# An antibody against a DUF2007 protein: helix, strand and loop

A glutamate on a strand of the target meets several antibody residues at once, through both its side chain and its backbone. It belongs to a DUF2007 domain-containing protein from Weeksellaceae, and the binder is an antibody Fv.

Target sequence: MKNPVPVFESESEKEIITVKALLEDAGIAVTDSGADHPKEDNGLASLFVDLPDEARAFKIIDAWLQENESE

Starting binder: VH: QVQLVQSGAEVKKPGSSVKVSCKASGGTFSSYYIGWVRQAPGQGLEWVGSVYPKYGIANYARKFQGRVTITADKSSNIAYMELTSLRFEDTAVYYCARSLKGGRSKIVGKDERILGVWGQGTTVTVSS VL: QSALTQPPSASGSPGQSVTISCTGTYNDDDSLEGVSWYQQHAGKVPKLMIFEVNKRPSGVPDRFSGSKSGNTASLTVSGLQAEDEADYYCSSYDFDEHELVFGGGTKLTVL

Modelled complex:
């Protein structure tokens, strides 16, 4: 990953795993910050994508968030 | 209720460097983007770049790539913008701004785009 | 060059409505979905008035509204007041260049 940018943060490990899988299923490479420094991140883990994938990642995450808010 | 207080005005010679600071009070900025916007006399707003203090990840406008460094100290709530190889056209008021969204917003990268709280500005004058 | 085009000036009388346009050349999303509007009085710092096309931050009066149609976003100021005299800037994110872009600004004059 040449230009990592954060796209998603959550306190929920389940949400991190779910959103990571959604992005990877779309062919987007994802890095999870929770494995690196979980205690220093105010309880939030972050997902990173390469900069060219940022726009696609946002669309996927937006769609997922809207679906979960409906529930 | 968060306020951004910037360092004082600077007068610089061409070829030198300037480092402007931006301190948040009444709130934190570690999970918010800190953006830098400049405005030359009589002109409009121009985005310089931003930093995400939690990870120290910065993004720069292509125009400034190679001359600007934007950093943050999340523990002190201070962000910095350093601009090198100053030219006369770098004369401007430099604003810092904290993103409107952050903390628990979940979609992080989009927060860079909405500048909610602005500092008072720092005048940088490049003069021989 | 700027990807966001605004008229250099606009004017209206107290109590009227004035609309300021912001036209983009393109983006890789639905045009201007993330557009924001900033107000700047002479000699003052910018203030966020509208974000995400039509959302108002807390404390911004509802006489400021936003909309878009196609590749043009609009800021409407209704019930125009003398204190609305200011410069107004739109902004949007350029997904191709990965940078925030501002329009050239519109000077609103209250007659």
């Amino acid at each position: 990953m040449k230009n990592p940018v954060p796209v998603f943060e959550s306190e929920s490990e389940k949400e991190i795993i779910t959103v990571k899988a959604l992005l990877e299923d779309a062919g987007i490479a994802v890095t999870d910050s929770g494995a690196d420094h979980p205690k220093e991140d105010n309880g939030l883990a972050s997902l990173f994508v390469d900069l060219p994938d940022e726009a696609r990642a946002f669309k996927i995450i937006d769609a997922w968030l809207q679906e979960n808010e409906s529930e | 209720q968060v306020q951004l207080v910037q360092s004082g005005a600077e007068v610089k010679k061409p070829g030198s460097s300037v480092k402007v600071s931006c301190k948040a009070s009444g709130g934190t900025f570690s999970s918010y983007y800190i953006g830098w916007v400049r405005q030359a006399p009589g002109q409009g707003l121009e985005w310089v770049g931003s930093v995400y203090p939690k990870y120290g990840i910065a993004n720069y406008a292509r125009k400034f790539q190679g001359r600007v460094t934007i950093t943050a100290d999340k523990s002190s709530n201070i962000a910095y913008m350093e601009l090198t190889s100053l030219r006369f056209e770098d004369t401007a008021v430099y604003y810092c701004a904290r993103s409107l969204k952050g903390g628990r917003s979940k979609i992080v990268g989009k927060d860079e785009r909405i500048l909610g709280v602005w500092g008072q500005g720092t005048t940088v004058t490049v003069s021989s | 060059q700027s990807a966001l085009t605004q008229p250099p000036s606009a004017s209206g009388s107290p109590g009227q409505s004035v609309t300021i346009s912001c036209t983009g050349t393109y983006n890789d999303d639905d045009s201007l979905e993330g557009v924001s509007w900033y107000q700047q009085h002479a000699g003052k710092v910018p203030k966020l008035m509208i974000f995400e096309v039509n959302k108002r931050p807390s404390g911004v009066p509802d006489r400021f509204s936003g909309s878009k149609s196609g590749n043009t976003a609009s800021l409407t100021v209704s019930g125009l007041q003398a204190e609305d005299e200011a410069d107004y800037y739109c902004s949007s994110y350029d997904f191709d260049e990965h940078e925030l872009v501002f329009g050239g600004g519109t000077k609103l004059t209250v007659l």

Every structure and binding effect here comes from computation, not experiment. Numbering is sequential along each chain. Binder residues are marked heavy-chain or light-chain, and all others, including that glutamate, Glu9, are the target's. Each step mutates the incumbent, the best design so far.

## The helix face and its rim

Should heavy-chain Ile107→Met make us expect worse binding? Prediction: no, better, and it becomes the incumbent.

Both side chains at this CDR-H3 position rest against Phe58, Ile61, Asp62 and Leu65. Flexible methionine may fit this largely hydrophobic patch more comfortably than branched isoleucine. The contacts alone do not explain the gain, since heavy-chain Val108 loses its backbone hydrogen bond to Val7 and heavy-chain Lys110 its salt bridge to Asp62.

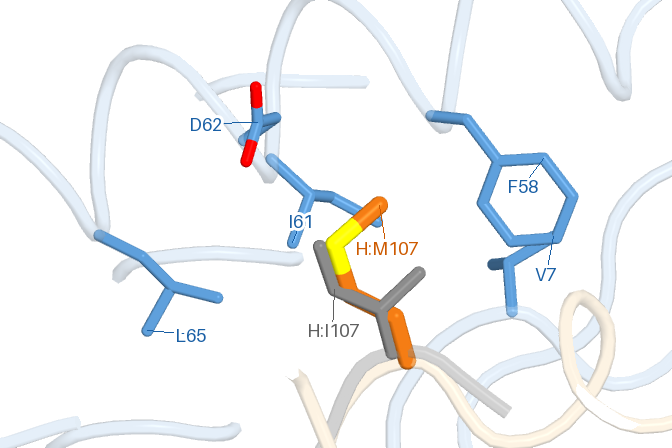
Heavy-chain Ile107→Met beside Phe58, Ile61 and Leu65, with the old side chain gray, the new one orange and target residues blue. Throughout, dashed lines are the polar contacts of just the one model drawn; the text counts only contacts that most of the models share.

Up, down or flat: binding after light-chain His98→Phe? Prediction: flat, so the incumbent stays.

Either ring in CDR-L3 lies against Leu51 and Pro52. Heavy-chain Tyr55 gains contact with Ser33, and heavy-chain Arg113 a salt bridge to Glu54, without evident benefit.

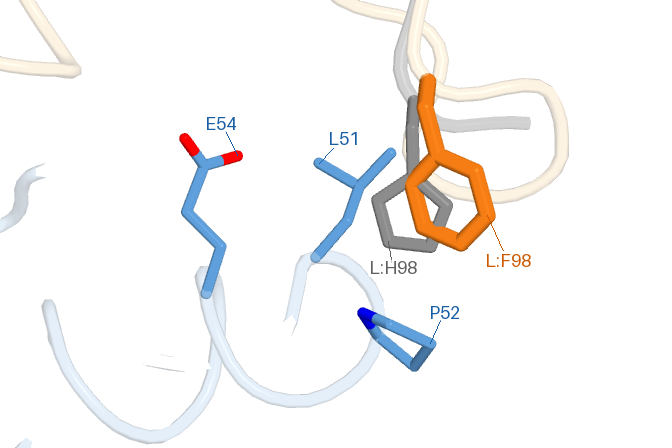
Light-chain His98→Phe beside Leu51, Pro52 and Glu54.

## The strands and the loops that meet them

Does heavy-chain Tyr55→Asp strengthen the hold on the target? Prediction: no, it becomes far weaker.

This CDR-H2 tyrosine lies against His37, Ser46 and Phe48 and hydrogen-bonds to Ser46. The variant cannot be placed reliably, so we can only infer that short aspartate covers this surface poorly.

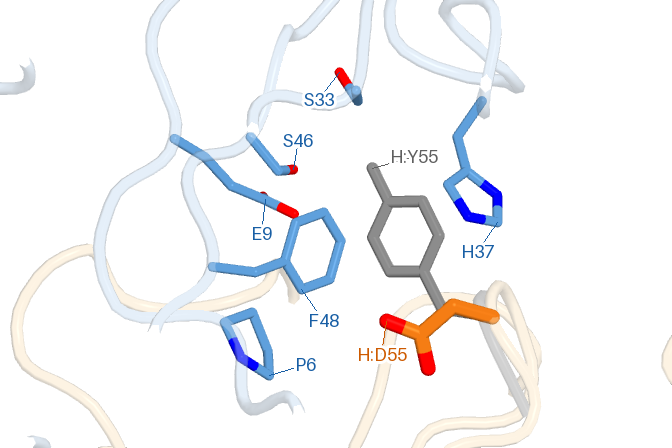
Heavy-chain Tyr55→Asp, laid onto the earlier design's pose, near His37, Ser46 and Phe48.

Would heavy-chain Lys106→Phe leave us with a weaker binder? Prediction: yes, weaker than the incumbent.

This CDR-H3 lysine leans on Phe8, forms a salt bridge with Glu15 and hydrogen-bonds backbone to backbone with Glu9. The variant's pose is uncertain, but phenylalanine cannot pair with an acid, which may account for the loss.

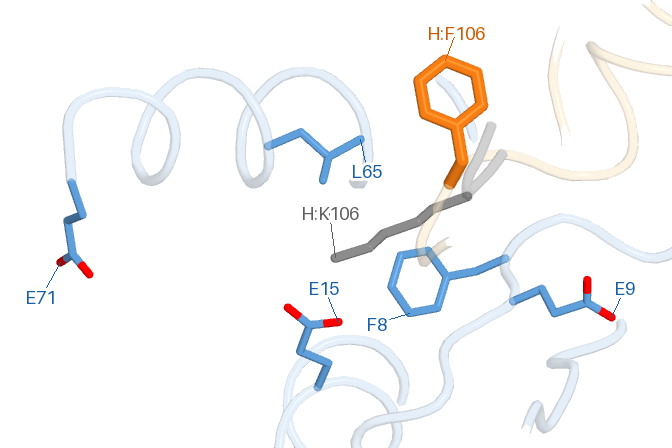
Heavy-chain Lys106→Phe near Phe8, Glu9 and Glu15.

Which way does binding move with heavy-chain Lys106→Ile and Arg113→Phe together? Prediction: far down.

Again the partner for Glu15 is gone, along with an arginine that only grazes Phe58. No dependable pose emerges. Removing positive charge plausibly hurts against this acidic target, but we cannot divide the blame.

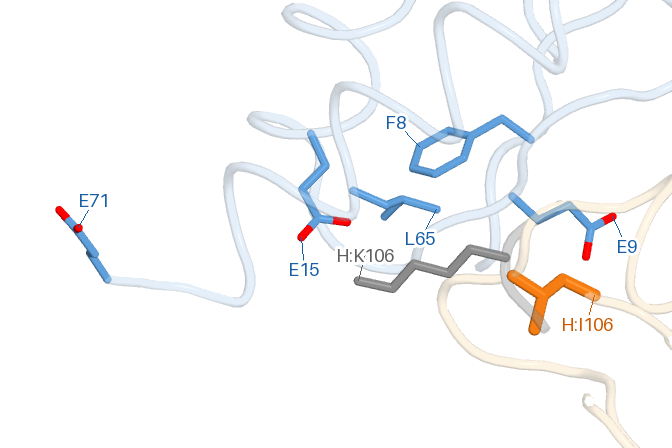
Heavy-chain Lys106→Ile near Phe8, Glu9 and Glu15.

Does heavy-chain Arg113→Tyr, on its own, tighten binding? Prediction: no, it weakens it.

The slight touch on Phe58 gives way to no lasting contact, although heavy-chain Val108 regains its backbone bond to Val7. The arginine may contribute through charge more than direct contact.

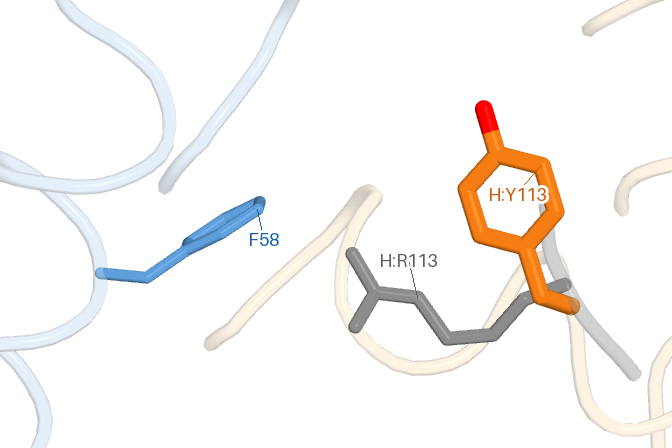
Heavy-chain Arg113→Tyr near Phe58.

Should we expect heavy-chain Tyr33→Gly with Lys54→Gly to bind worse? Prediction: yes, far worse.

The CDR-H1 tyrosine only brushes Pro6, while the CDR-H2 lysine forms a salt bridge with Glu9. Glycines remove both side chains and may loosen the loops. With paired mutations and no trustworthy pose, the cause stays open.

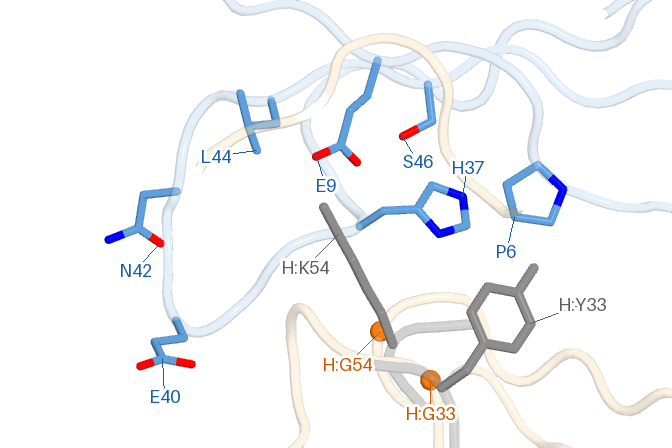
Heavy-chain Lys54→Gly and Tyr33→Gly near Pro6, Glu9 and Leu44.

## Around the acidic helix

Up, down or flat after heavy-chain Leu100→Lys? Prediction: up, giving a new incumbent.

Neither side chain at this CDR-H3 position keeps contact with the target, and the only addition is heavy-chain Tyr55 touching Ser33. Long-range attraction or a change in loop shape could be responsible, but the contacts do not settle it.

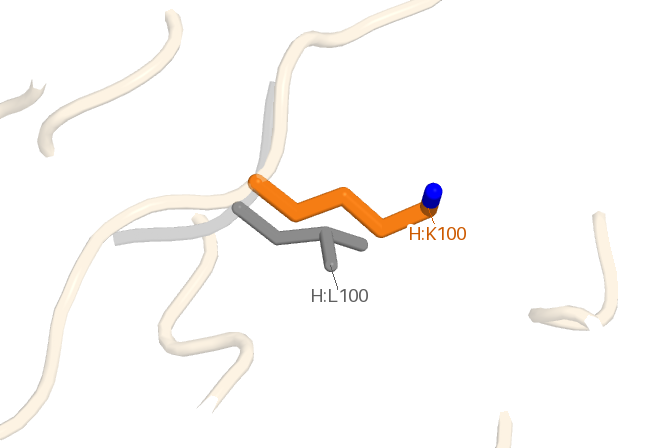
Heavy-chain Leu100→Lys, with no target residue close enough to draw.

Does light-chain His98→Phe strengthen binding in this background? Prediction: no, it stays roughly where it was, and the histidine remains.

Phenylalanine adds Pro52 to the existing Leu51 contact, and heavy-chain Arg113 again reaches Glu54. Extra contacts need not bring a net gain.

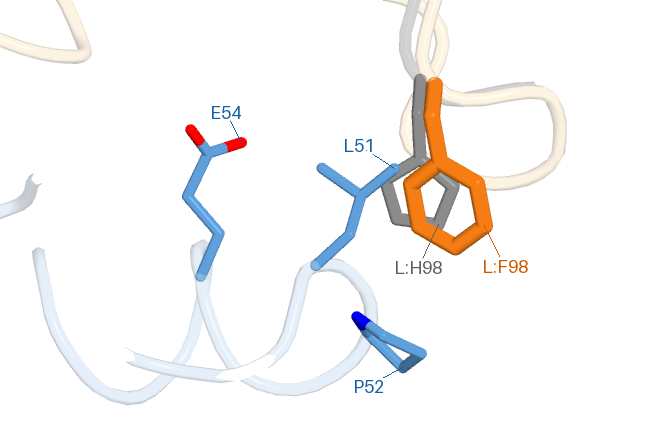
Light-chain His98→Phe near Leu51, Pro52 and Glu54.

Is a binder carrying heavy-chain Ala58→Pro and Glu112→Lys likely to bind worse? Prediction: no, better, and both mutations are carried forward.

The CDR-H3 glutamate sits close to Glu54, like charge against like, whereas lysine forms a salt bridge with it. Light-chain Phe95 also gains contact with Glu54 and Phe58, and light-chain His98 hydrogen-bonds to Glu54. Charge reversal is an attractive explanation, since neither alanine nor proline makes steady target contact. Still, proline could stiffen CDR-H2, and neither mutation is tested alone.

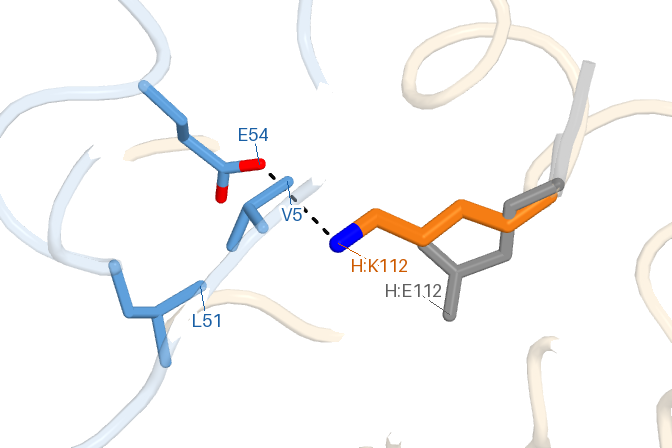
Heavy-chain Glu112→Lys near Val5, Leu51 and Glu54.

Where does binding go after heavy-chain Arg104→Leu? Prediction: sharply down.

In the incumbent, this CDR-H3 arginine forms salt bridges with Asp62 and Glu69, hydrogen-bonds to Gln66 and lies along Leu65. Leucine merely grazes Asp62, apparently lacking the reach and charge this patch rewards. More distant hydrogen bonds, to Pro6, Leu44 and Glu54, also disappear.

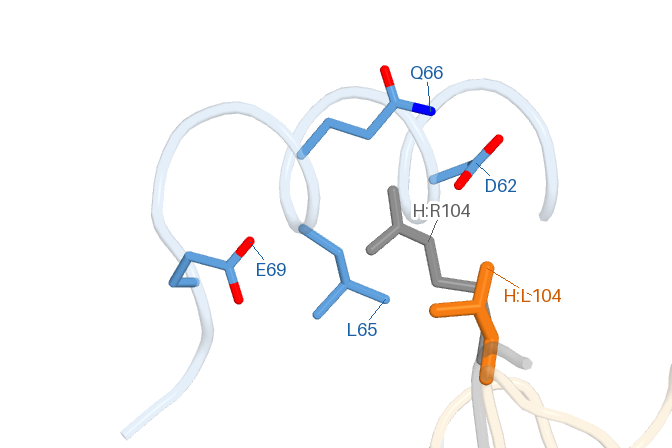
Heavy-chain Arg104→Leu near Asp62, Leu65, Gln66 and Glu69.

## Along the sheet

Do heavy-chain Asn59→Arg and Val108→Ala improve the grip? Prediction: no, it weakens.

Arginine settles against Leu51, which asparagine hardly reaches. Alanine keeps valine's contacts with Pro6 and Glu9, adding Phe8 and a backbone bond to Val7. However, heavy-chain Lys54 loses its bond to Leu44, heavy-chain Ile57 leaves Pro4, and heavy-chain Arg104 releases Gln66. Local gains seem to cost contacts elsewhere, and either mutation could be responsible.

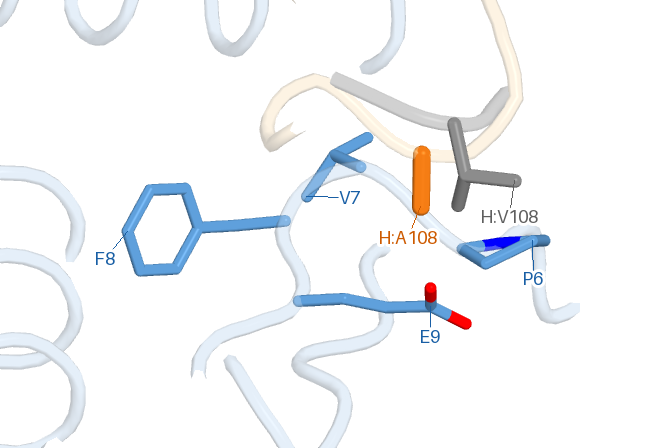
Heavy-chain Val108→Ala beside Pro6, Val7, Phe8 and Glu9.

Should heavy-chain Lys54→Asn with light-chain His98→Phe bind worse than the incumbent? Prediction: yes, worse.

Asparagine trades the Glu9 salt bridge and the bond to Leu44's backbone for packing and a hydrogen bond at Glu40. Phenylalanine touches Leu51 and Pro52 but gives up Glu54, while light-chain Phe95 loses Glu54 and Phe58. The earlier neutral phenylalanine swaps cast suspicion on losing the lysine, but the histidine had no Glu54 bond to lose then.

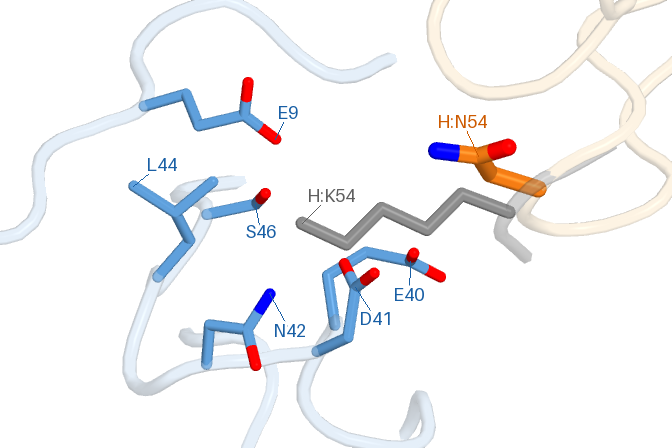
Heavy-chain Lys54→Asn near Glu9, Glu40 and Leu44.

Up, down or flat with heavy-chain Met107→Ile and Gly109→Phe? Prediction: down.

Isoleucine keeps Ile61 and Leu65 but misses Phe58 and Asp62. Phenylalanine spreads across Pro6 through Glu9 and onto Phe58, without glycine's backbone bond to Pro6. Heavy-chain Tyr52 loses Pro6 and Glu9, and heavy-chain Ile57 loses Pro4. The ring may crowd its neighbours, though undoing the methionine could itself explain the decline.

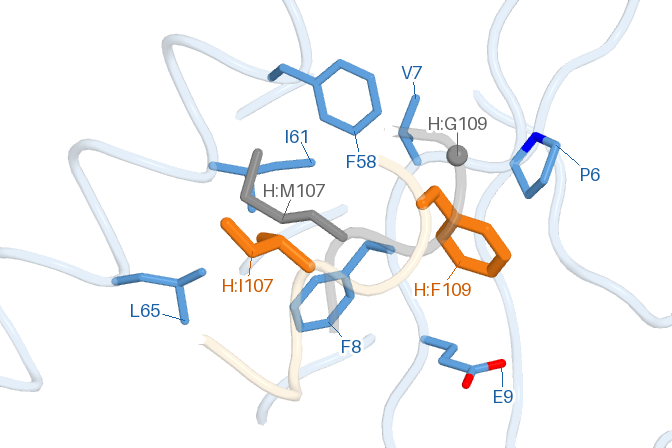
Heavy-chain Met107→Ile and Gly109→Phe near Pro6, Phe8, Phe58 and Leu65.

Does heavy-chain Tyr55→Glu strengthen binding? Prediction: no, it stays about level, and the tyrosine is kept.

Of tyrosine's contacts, glutamate retains only Phe48. Heavy-chain Lys54 now hydrogen-bonds to Ser46 and heavy-chain Ser31 to Glu9, while light-chain His98 loses its Glu54 bond. Negative charge alone therefore seems unlikely to explain the aspartate result. Glutamate's extra length may matter, though the backgrounds also differ.

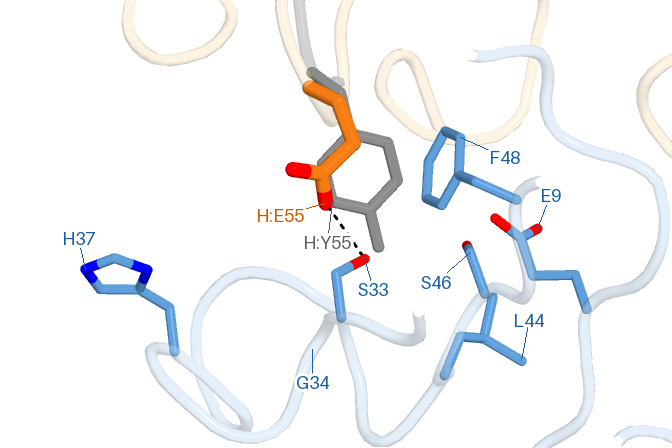
Heavy-chain Tyr55→Glu near Ser33, His37, Ser46 and Phe48.

Would we expect heavy-chain Tyr52→Phe to bind worse? Prediction: no, about the same, so the incumbent stands.

The CDR-H2 ring stays against Pro6 but loses the hydrogen bond to Glu9. The hydroxyl appears dispensable, perhaps because heavy-chain Lys54 already serves that acid.

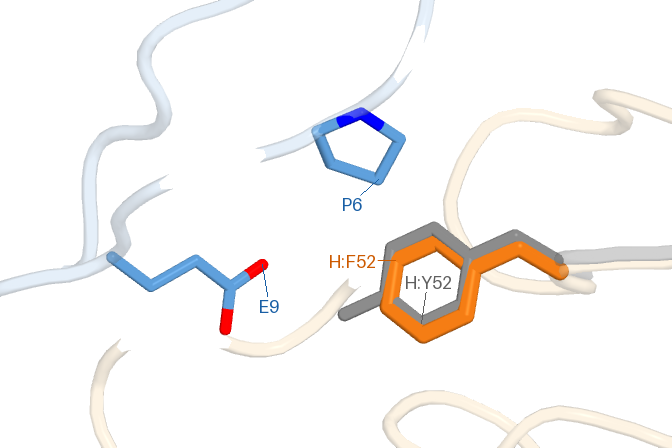
Heavy-chain Tyr52→Phe beside Pro6 and Glu9.

## The whole interface

The best design carries heavy-chain Ala58→Pro, Leu100→Lys, Ile107→Met and Glu112→Lys. It is predicted to bind far better than the start, with moderate confidence in the modelled interface.

Final binder: VH: QVQLVQSGAEVKKPGSSVKVSCKASGGTFSSYYIGWVRQAPGQGLEWVGSVYPKYGIPNYARKFQGRVTITADKSSNIAYMELTSLRFEDTAVYYCARSKKGGRSKMVGKDKRILGVWGQGTTVTVSS VL: QSALTQPPSASGSPGQSVTISCTGTYNDDDSLEGVSWYQQHAGKVPKLMIFEVNKRPSGVPDRFSGSKSGNTASLTVSGLQAEDEADYYCSSYDFDEHELVFGGGTKLTVL

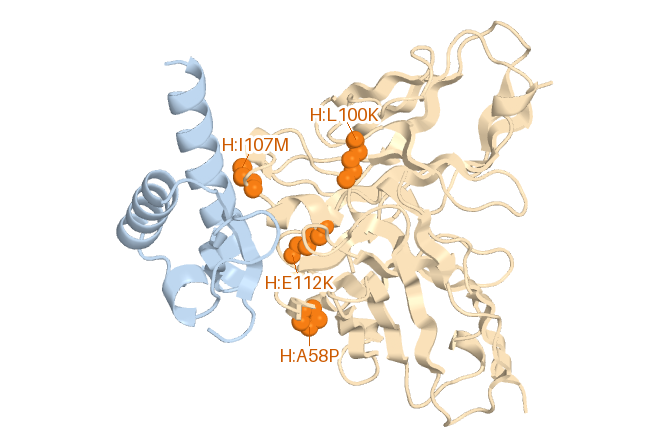
The final complex, with the target pale blue, the binder pale orange and side chains that differ from the start as orange spheres.

What does this target want? The predictions favor long, positive side chains facing its acids, most clearly heavy-chain Arg104 at Asp62 and Glu69 and heavy-chain Lys106 at Glu15. Paired mutations also point to heavy-chain Lys54 at Glu9 and heavy-chain Lys112 at Glu54. With little or no direct contact, heavy-chain Lys100 and Arg113 are preferred too.

Between the charges, the predictions favor flexible, hydrophobic heavy-chain Met107 on the Phe58 patch. Heavy-chain position 52 accepts tyrosine or phenylalanine against Pro6, heavy-chain position 55 takes tyrosine or glutamate against Phe48, and light-chain position 98 tolerates histidine or phenylalanine at Leu51. They argue against aspartate at heavy-chain position 55, against trading the key positive residues for uncharged ones and, more tentatively, against bulk at heavy-chain Gly109.